# Tuning a minibinder against mitomycin resistance protein mcrB

The target is mitomycin resistance protein mcrB from Pseudomonadota, or possibly one domain of it.

Target sequence: MMPEDSPQQGETGQQRAAGKPAAPDGHGGLASLRNIGKAALADFAVLEIQTIGQLAGQDADHLYLTLCQKTRQRHDPCVHDVFAAAIHQARTGEARNWWCFTPQRKARQQDGSFPVYSPGL

The site centres on a helical stretch carrying two tryptophans, W98 and W99. Around them lie the nonpolar C78, V79, V82 and P103, and the positively charged R34, R96, R105 and K106.

We start from this 65-residue minibinder: SSGDIDVDGLIEWAKEVGEKAKPLLELAEKYKAGEITPEEEEKLQKAVEALEEFDIEKALAIAAE

Backbone model:
């Protein structure tokens, strides 16, 4: 018997989700979403988002800009990709890697439609 | 799930990061081209696992090993 029994867990926060990616009951908590680790959970706390249901109603541009404003810093644009992937999963159940959203975000940076945080404002 | 790397997005993101991500970009390009060795593919998979947790520094370090 293993001392300390490594429960295979993994179990970082896992009593909530039984391993099915697609759908805890919509309340399974933000930690069950793909791409969502400690840093993203802290960002959601700053944004006052606590549930998958709240997240499903969000807009990635708004979340990104609000995070920058509340923390008074420009976050790496890939944080927006993480938000877009999380919202997509919250709305559809489809888990995607966050960098799947990078090409369309880069296109928006190039055409000027990506939200811009102005430091010092 | 973890068998699908979404390699086109990975390449686009790695290009955006620039020099620090060059080893990762090279792995992703080899993967896309079907020219990746088994050792390189294992390294890529480990880096991708770190990216899935949004641990970018760890992913870049793994790719550069």
């Amino acid at each position: 018997m293993m001392p300390e029994d490594s429960p295979q867990q993994g179990e970082t926060g896992q009593q909530r989700a039984a391993g099915k990616p697609a759908a805890p009951d919509g309340h399974g908590g933000l930690a069950s979403l793909r791409n969502i680790g400690k840093a993203a959970l802290a960002d959601f706390a700053v944004l006052e988002i606590q549930t998958i249901g709240q997240l499903a109603g969000q807009d990635a541009d708004h979340l990104y800009l609000t995070l920058c404003q509340k923390t008074r810093q420009r976050h790496d644009p890939c944080v927006h990709d993480v938000f877009a992937a999380a919202i997509h999963q919250a709305r559809t159940g489809e888990a995607r890697n966050w960098w799947c959203f990078t090409p369309q975000r880069k296109a928006r940076q190039q055409d000027g439609s990506f939200p811009v945080y102005s430091p010092g404002l | 799930s973890s068998g699908d790397i979404d390699v086109d997005g990975l390449i686009e993101w790695a290009k955006e990061v620039g020099e620090k991500a060059k080893p990762l970009l090279e792995l992703a390009e080899k993967y896309k081209a079907g020219e990746i060795t088994p050792e390189e593919e294992e390294k890529l998979q480990k880096a991708v696992e770190a990216l899935e947790e949004f641990d970018i520094e760890k992913a870049l370090a793994i790719a550069a090993e």

All structures and outcomes here come from computation, and none has been measured at the bench. Each step mutates the current lead, the best design so far, and is compared with it.

## Step 1: E16K+E53L+I56L

Is E16K+E53L+I56L worth synthesizing for tighter binding? No, it is predicted to bind far worse, with no reliable placement on the target. The binder's E16, in helix 1, had formed a salt bridge with target R105 and rested against K106, while E53 and I56 only grazed the surface. A lysine facing those positive charges is a plausible culprit, but the three mutations cannot be separated.

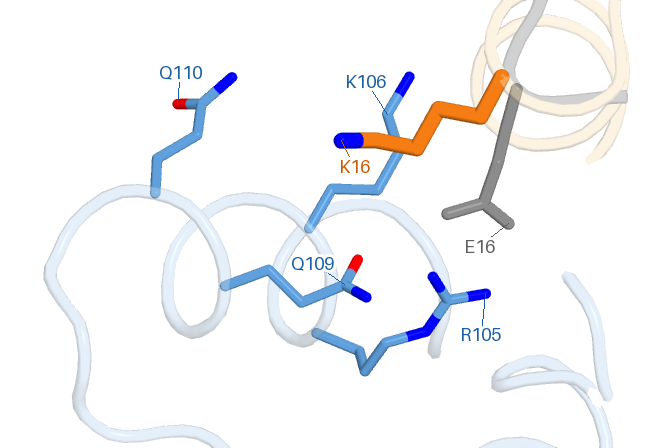
E16K near R105, K106, Q109 and Q110, overlaid on the earlier pose, with the old side chain gray, the new one orange and target residues blue. The close-ups each come from a single predicted structure, whose polar contacts are dashed; the description keeps to bonds found in a majority of the models.

## Step 2: L10G

Does L10G help or hurt binding? It hurts badly in the prediction, leaving no convincing complex. The binder's L10 lies against target W99. Glycine removes that nonpolar surface and may also loosen helix 1.

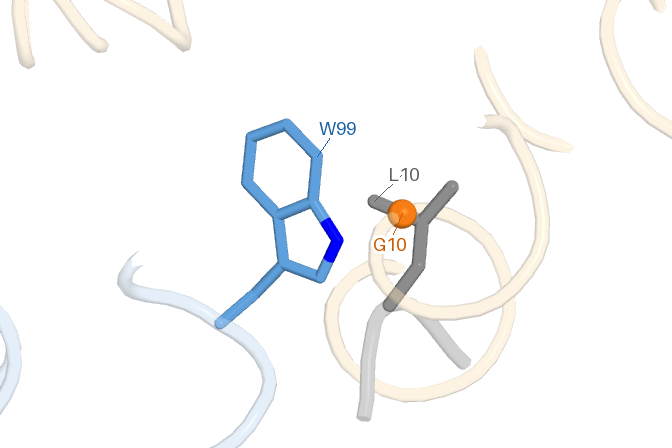
L10G beside the target's W99.

## Step 3: S1E+L51N+E53A

How does S1E+L51N+E53A affect the favourability of binding? Predicted favourability drops steeply, and the binder's position becomes uncertain. Its L51, in helix 3, had touched target W99 and made a backbone hydrogen bond to W98, whereas S1 and E53 had little or no contact. Suspicion falls on the polar asparagine, though it is not tested alone.

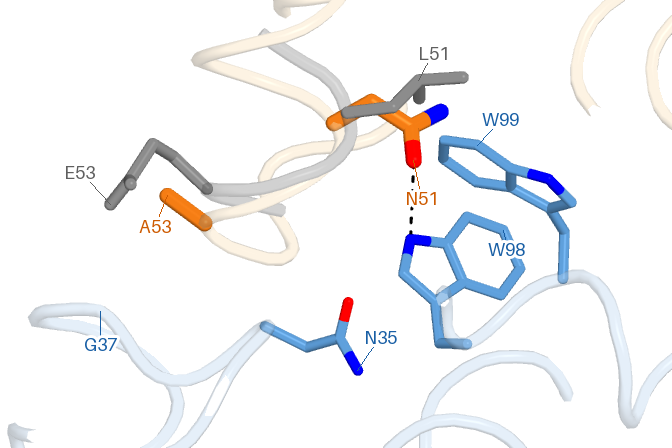
L51N and E53A with the target's N35, G37, W98 and W99.

## Step 4: W13H

After W13H, does the binder hold on more or less avidly? Far less, the model suggests, and no dependable pose emerges. The binder's W13 had nestled against target W98 and T102. Histidine is smaller and more polar, so it probably cannot fill the same space.

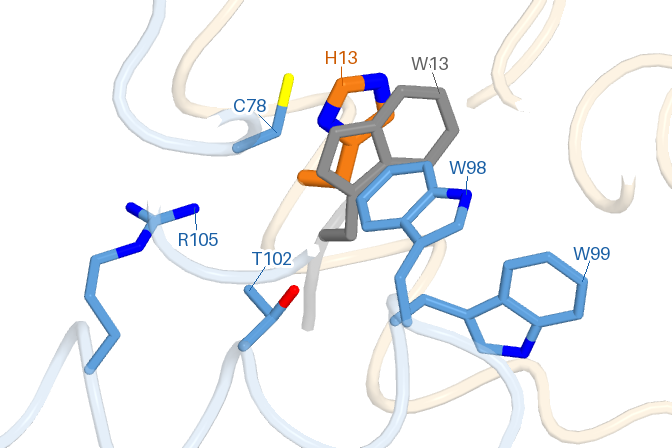
W13H among the target's C78, W98, W99, T102 and R105.

## Step 5: D4L

Would D4L be worth making? No, its predicted binding is worse. Neither residue at this position in the binder's opening loop touches the target consistently, so the contacts do not explain the decline.

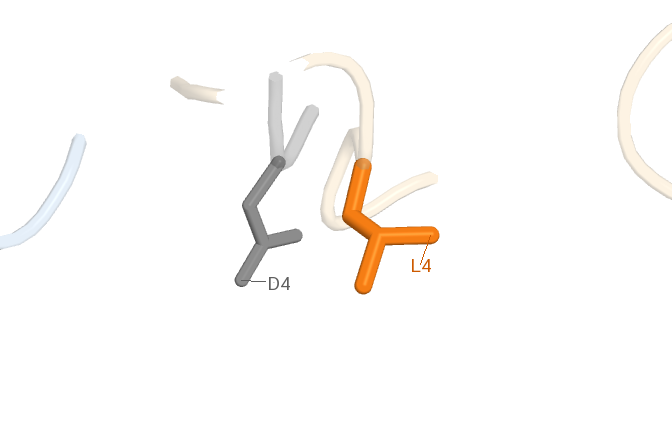
D4L, with no target residue near enough to draw.

## Step 6: E12S+A47V+E53K

Is E12S+A47V+E53K a help or a hindrance? It helps predicted binding and becomes the current lead. Binder position 12, in helix 1, trades its salt bridge with target K106 for a hydrogen bond and keeps its backbone bond to that lysine. In helix 3, V47 makes no steady contact and K53 brushes target N35 and G37. The binder's I56 also settles against target W98. This step alone cannot apportion the credit.

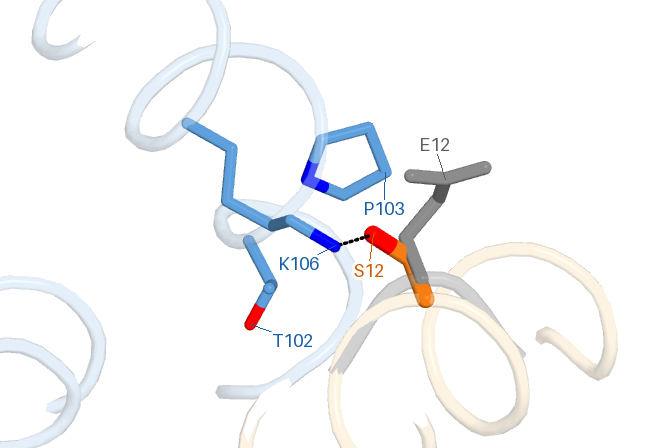
E12S beside the target's T102, P103 and K106.

## Step 7: V7A

What does V7A do to the thermodynamics of binding? They become less favourable in the model. Binder position 7 has no steady target contact either way, yet two nearby hydrogen bonds vanish: from the binder's I5 backbone to target W99, and from its D6 to target N97. The valine may help hold that loop in place.

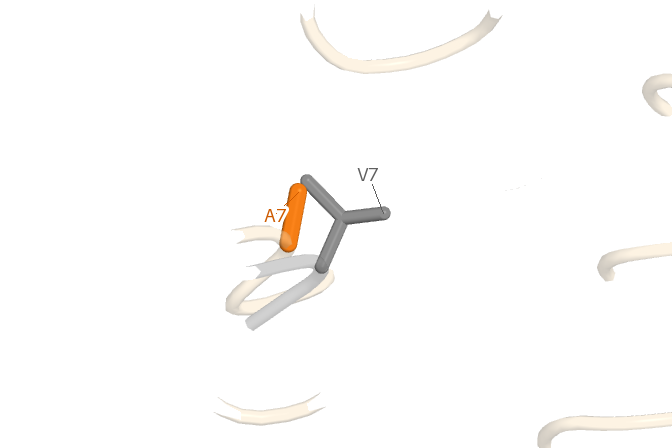
V7A, with no target residue within drawing range.

## Step 8: K15E

Does K15E make binding more or less avid? More avid, according to the prediction, so it joins the current lead. K15, in the binder's first helix, had no steady contact, and E15 just reaches target K106. With so little touching, the likely benefit is electrostatic: a negative charge replaces a positive one near a basic patch.

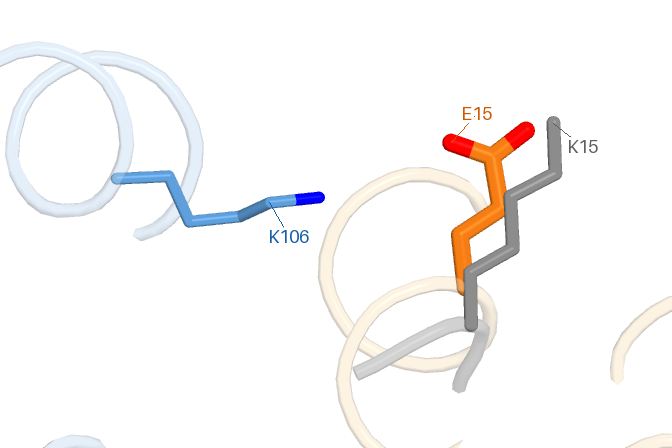
K15E near the target's K106.

## Step 9: S12E

Does S12E merit synthesis? No, it is expected to bind worse. Restoring glutamate brings back the salt bridge to target K106, but the binder's D6 loses its hydrogen bond to target N97. This isolates one mutation from step 6 and favors serine in this background, perhaps because a short side chain lets the helix sit more comfortably.

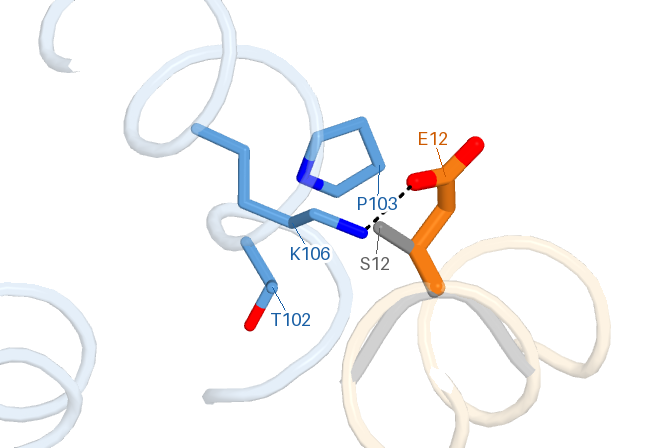
S12E with the target's T102, P103 and K106.

## Step 10: E15Y

Does E15Y aid or harm binding? The model says it harms it. Tyrosine skims target K106 much as glutamate did, and the hydrogen bond from binder D6 to target N97 is lost. Since glutamate beats both lysine and tyrosine here, its negative charge seems to be what matters.

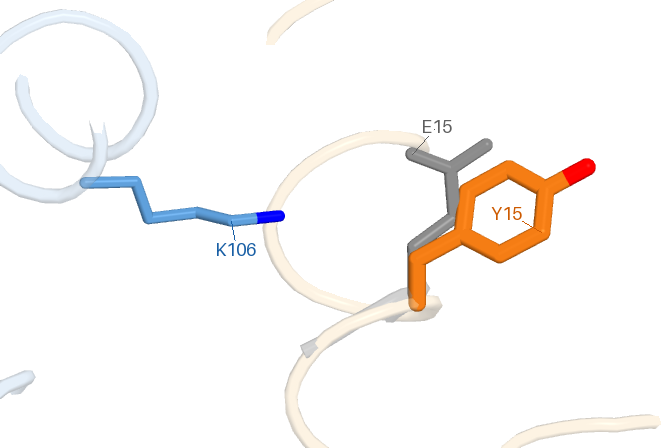
E15Y near the target's K106.

## Step 11: L10N

Which way does L10N move the favourability of binding? Sharply down in the prediction, with no trustworthy pose. Asparagine is not much smaller than leucine, but its polar amide is probably a poor partner for the ring of target W99.

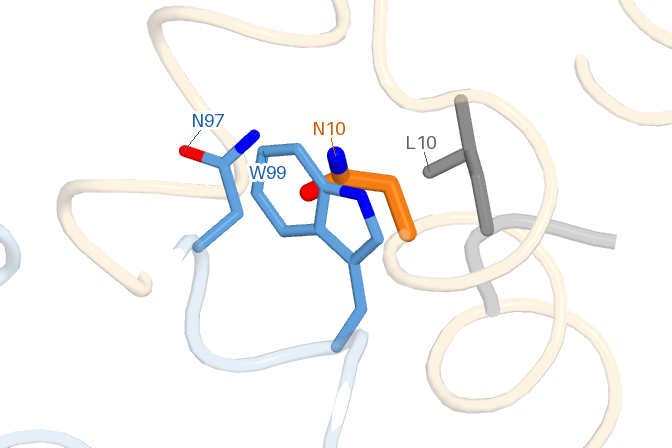
L10N overlaid on the earlier pose, by the target's N97 and W99.

## Step 12: L51F

Is the binder more or less avid with L51F? Much less, as modelled, and it no longer docks convincingly. Phenylalanine keeps the binder's position 51 hydrophobic, so the trouble is probably shape. Its rigid ring may not fit where leucine met target W98 and W99.

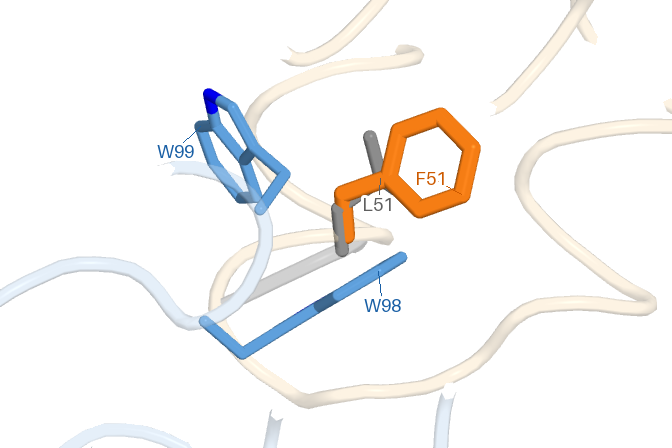
L51F beside the target's W98 and W99.

## Step 13: F54Q

Is F54Q a good candidate to synthesize? Yes, it is predicted to bind better and is carried into the current lead. In the loop after the binder's third helix, F54 had touched target C78, V79, V82 and W98, while glutamine retains only V82.

Elsewhere, binder L51 now leans on target W98, and binder D6 gains a salt bridge to target R96 and a backbone hydrogen bond to N97 in place of its earlier bond there. Backbone bonds from binder I5 to target W99 and binder E52 to target N35 disappear. Removing the ring may let the whole binder reseat.

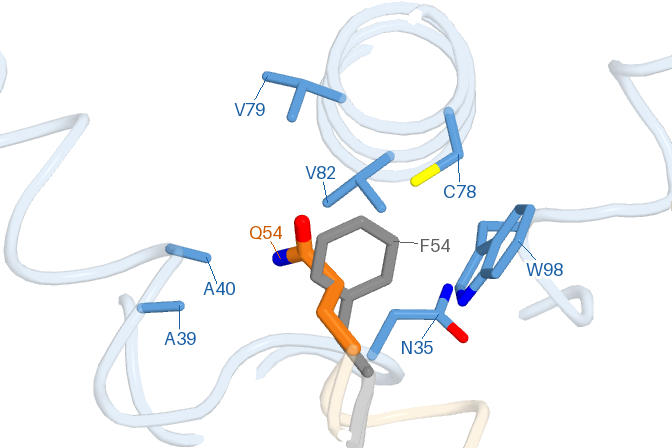
F54Q among the target's N35, A39, A40, C78, V79, V82 and W98.

## Step 14: S12Y

Will S12Y help binding or hurt it? It is predicted to hurt severely, leaving the pose unresolved. The binder's S12 sits against target P103 and hydrogen-bonds to K106. Serine outperforms both glutamate and tyrosine, which suggests that room is limited.

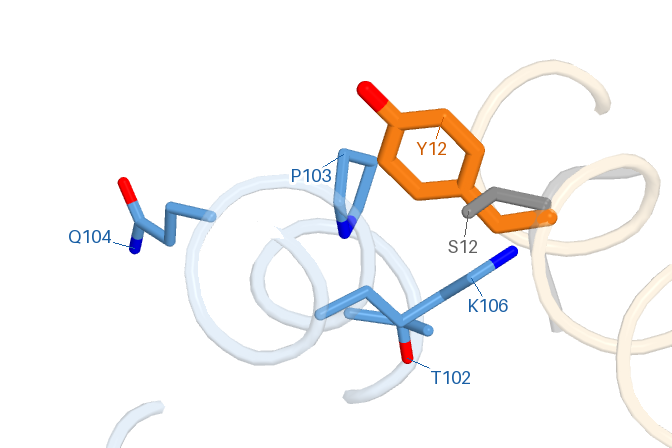
S12Y superimposed on the earlier pose, near the target's T102, P103, Q104 and K106.

## Step 15: G9L

How does binding favourability respond to G9L? The computed favourability plunges, and no credible complex forms. The binder's G9, in helix 1, lightly touches target W99, T102 and P103. Having no side chain probably permits that close approach, which leucine would block.

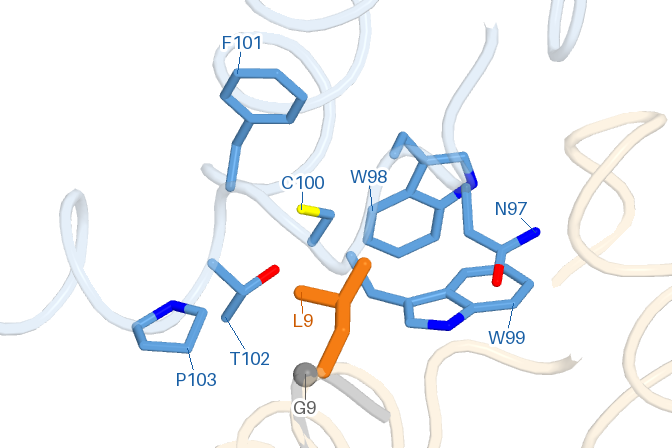
G9L laid onto the earlier pose, facing target residues N97 through P103.

## Step 16: D4N+L10F+E16I

Does D4N+L10F+E16I raise or lower avidity? Predicted avidity falls a long way, with no settled binding arrangement. The binder's D4 had only grazed target R34 and N97. However, L10F puts a larger ring against target W99, and E16I removes the charge that paired with target R105. Any of the three could contribute.

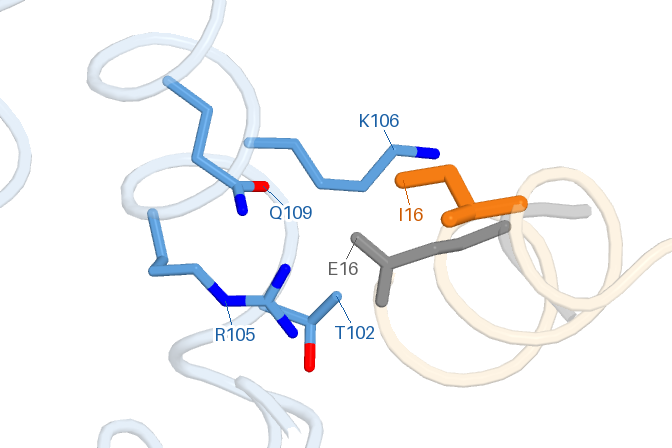
E16I overlaid on the earlier pose, near the target's T102, R105, K106 and Q109.

## Step 17: L10M

Is L10M worth making for a tighter grip? Probably not, as predicted binding is about the same, and the current lead keeps its leucine. Methionine still lies against target W99, and binder Q54 picks up a hydrogen bond to the backbone of target N35. A flexible, nonpolar side chain of similar size appears to do leucine's job.

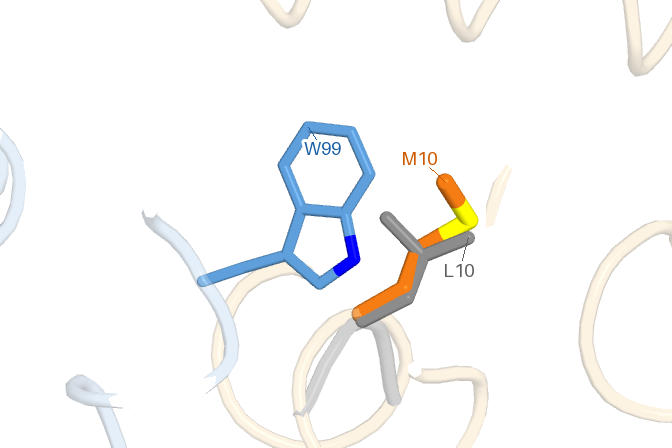
L10M beside the target's W99.

## The best design

The best design is the one from step 13, carrying E12S+K15E+A47V+E53K+F54Q. It is predicted to bind far better than the starting design, and its interface is modelled with confidence.

Final sequence: SSGDIDVDGLISWAEEVGEKAKPLLELAEKYKAGEITPEEEEKLQKVVEALEKQDIEKALAIAAE

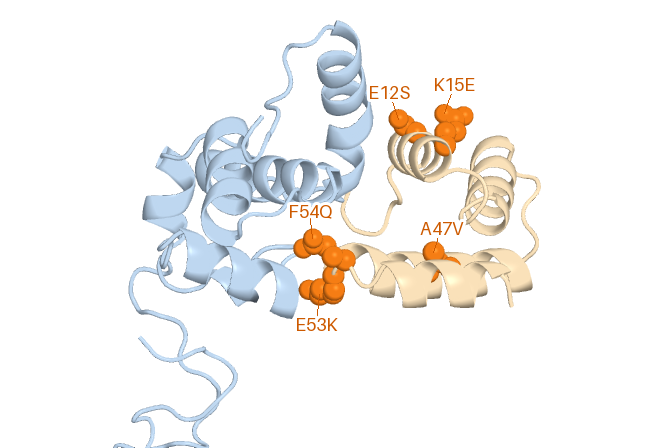
The final complex, with the target pale blue, the binder pale orange and side chains that differ from the start as orange spheres.

## What this target wants

The predictions favor a closely fitted nonpolar surface around target W98 and W99, supplied by binder L10, W13, V48 and L51. Position 10 accepts leucine or methionine but fares badly with glycine or asparagine. Position 13 prefers tryptophan to histidine, and position 51 prefers leucine to phenylalanine.

Where helix 1 passes target P103, the predictions favor small residues: glycine at binder position 9 and serine at 12. Bulky replacements are best avoided at both. At binder position 54, glutamine is preferred to phenylalanine despite touching less of the target.

Around this core, acidic binder residues meet basic target ones: D6 with R96, E16 with R105, E52 with R34 and, more loosely, E15 with K106. Only the last is tested by single mutations, and position 12 shows that an extra salt bridge need not pay. Finally, the predictions favor keeping the binder's D4 and V7, even though they make little or no contact with the target.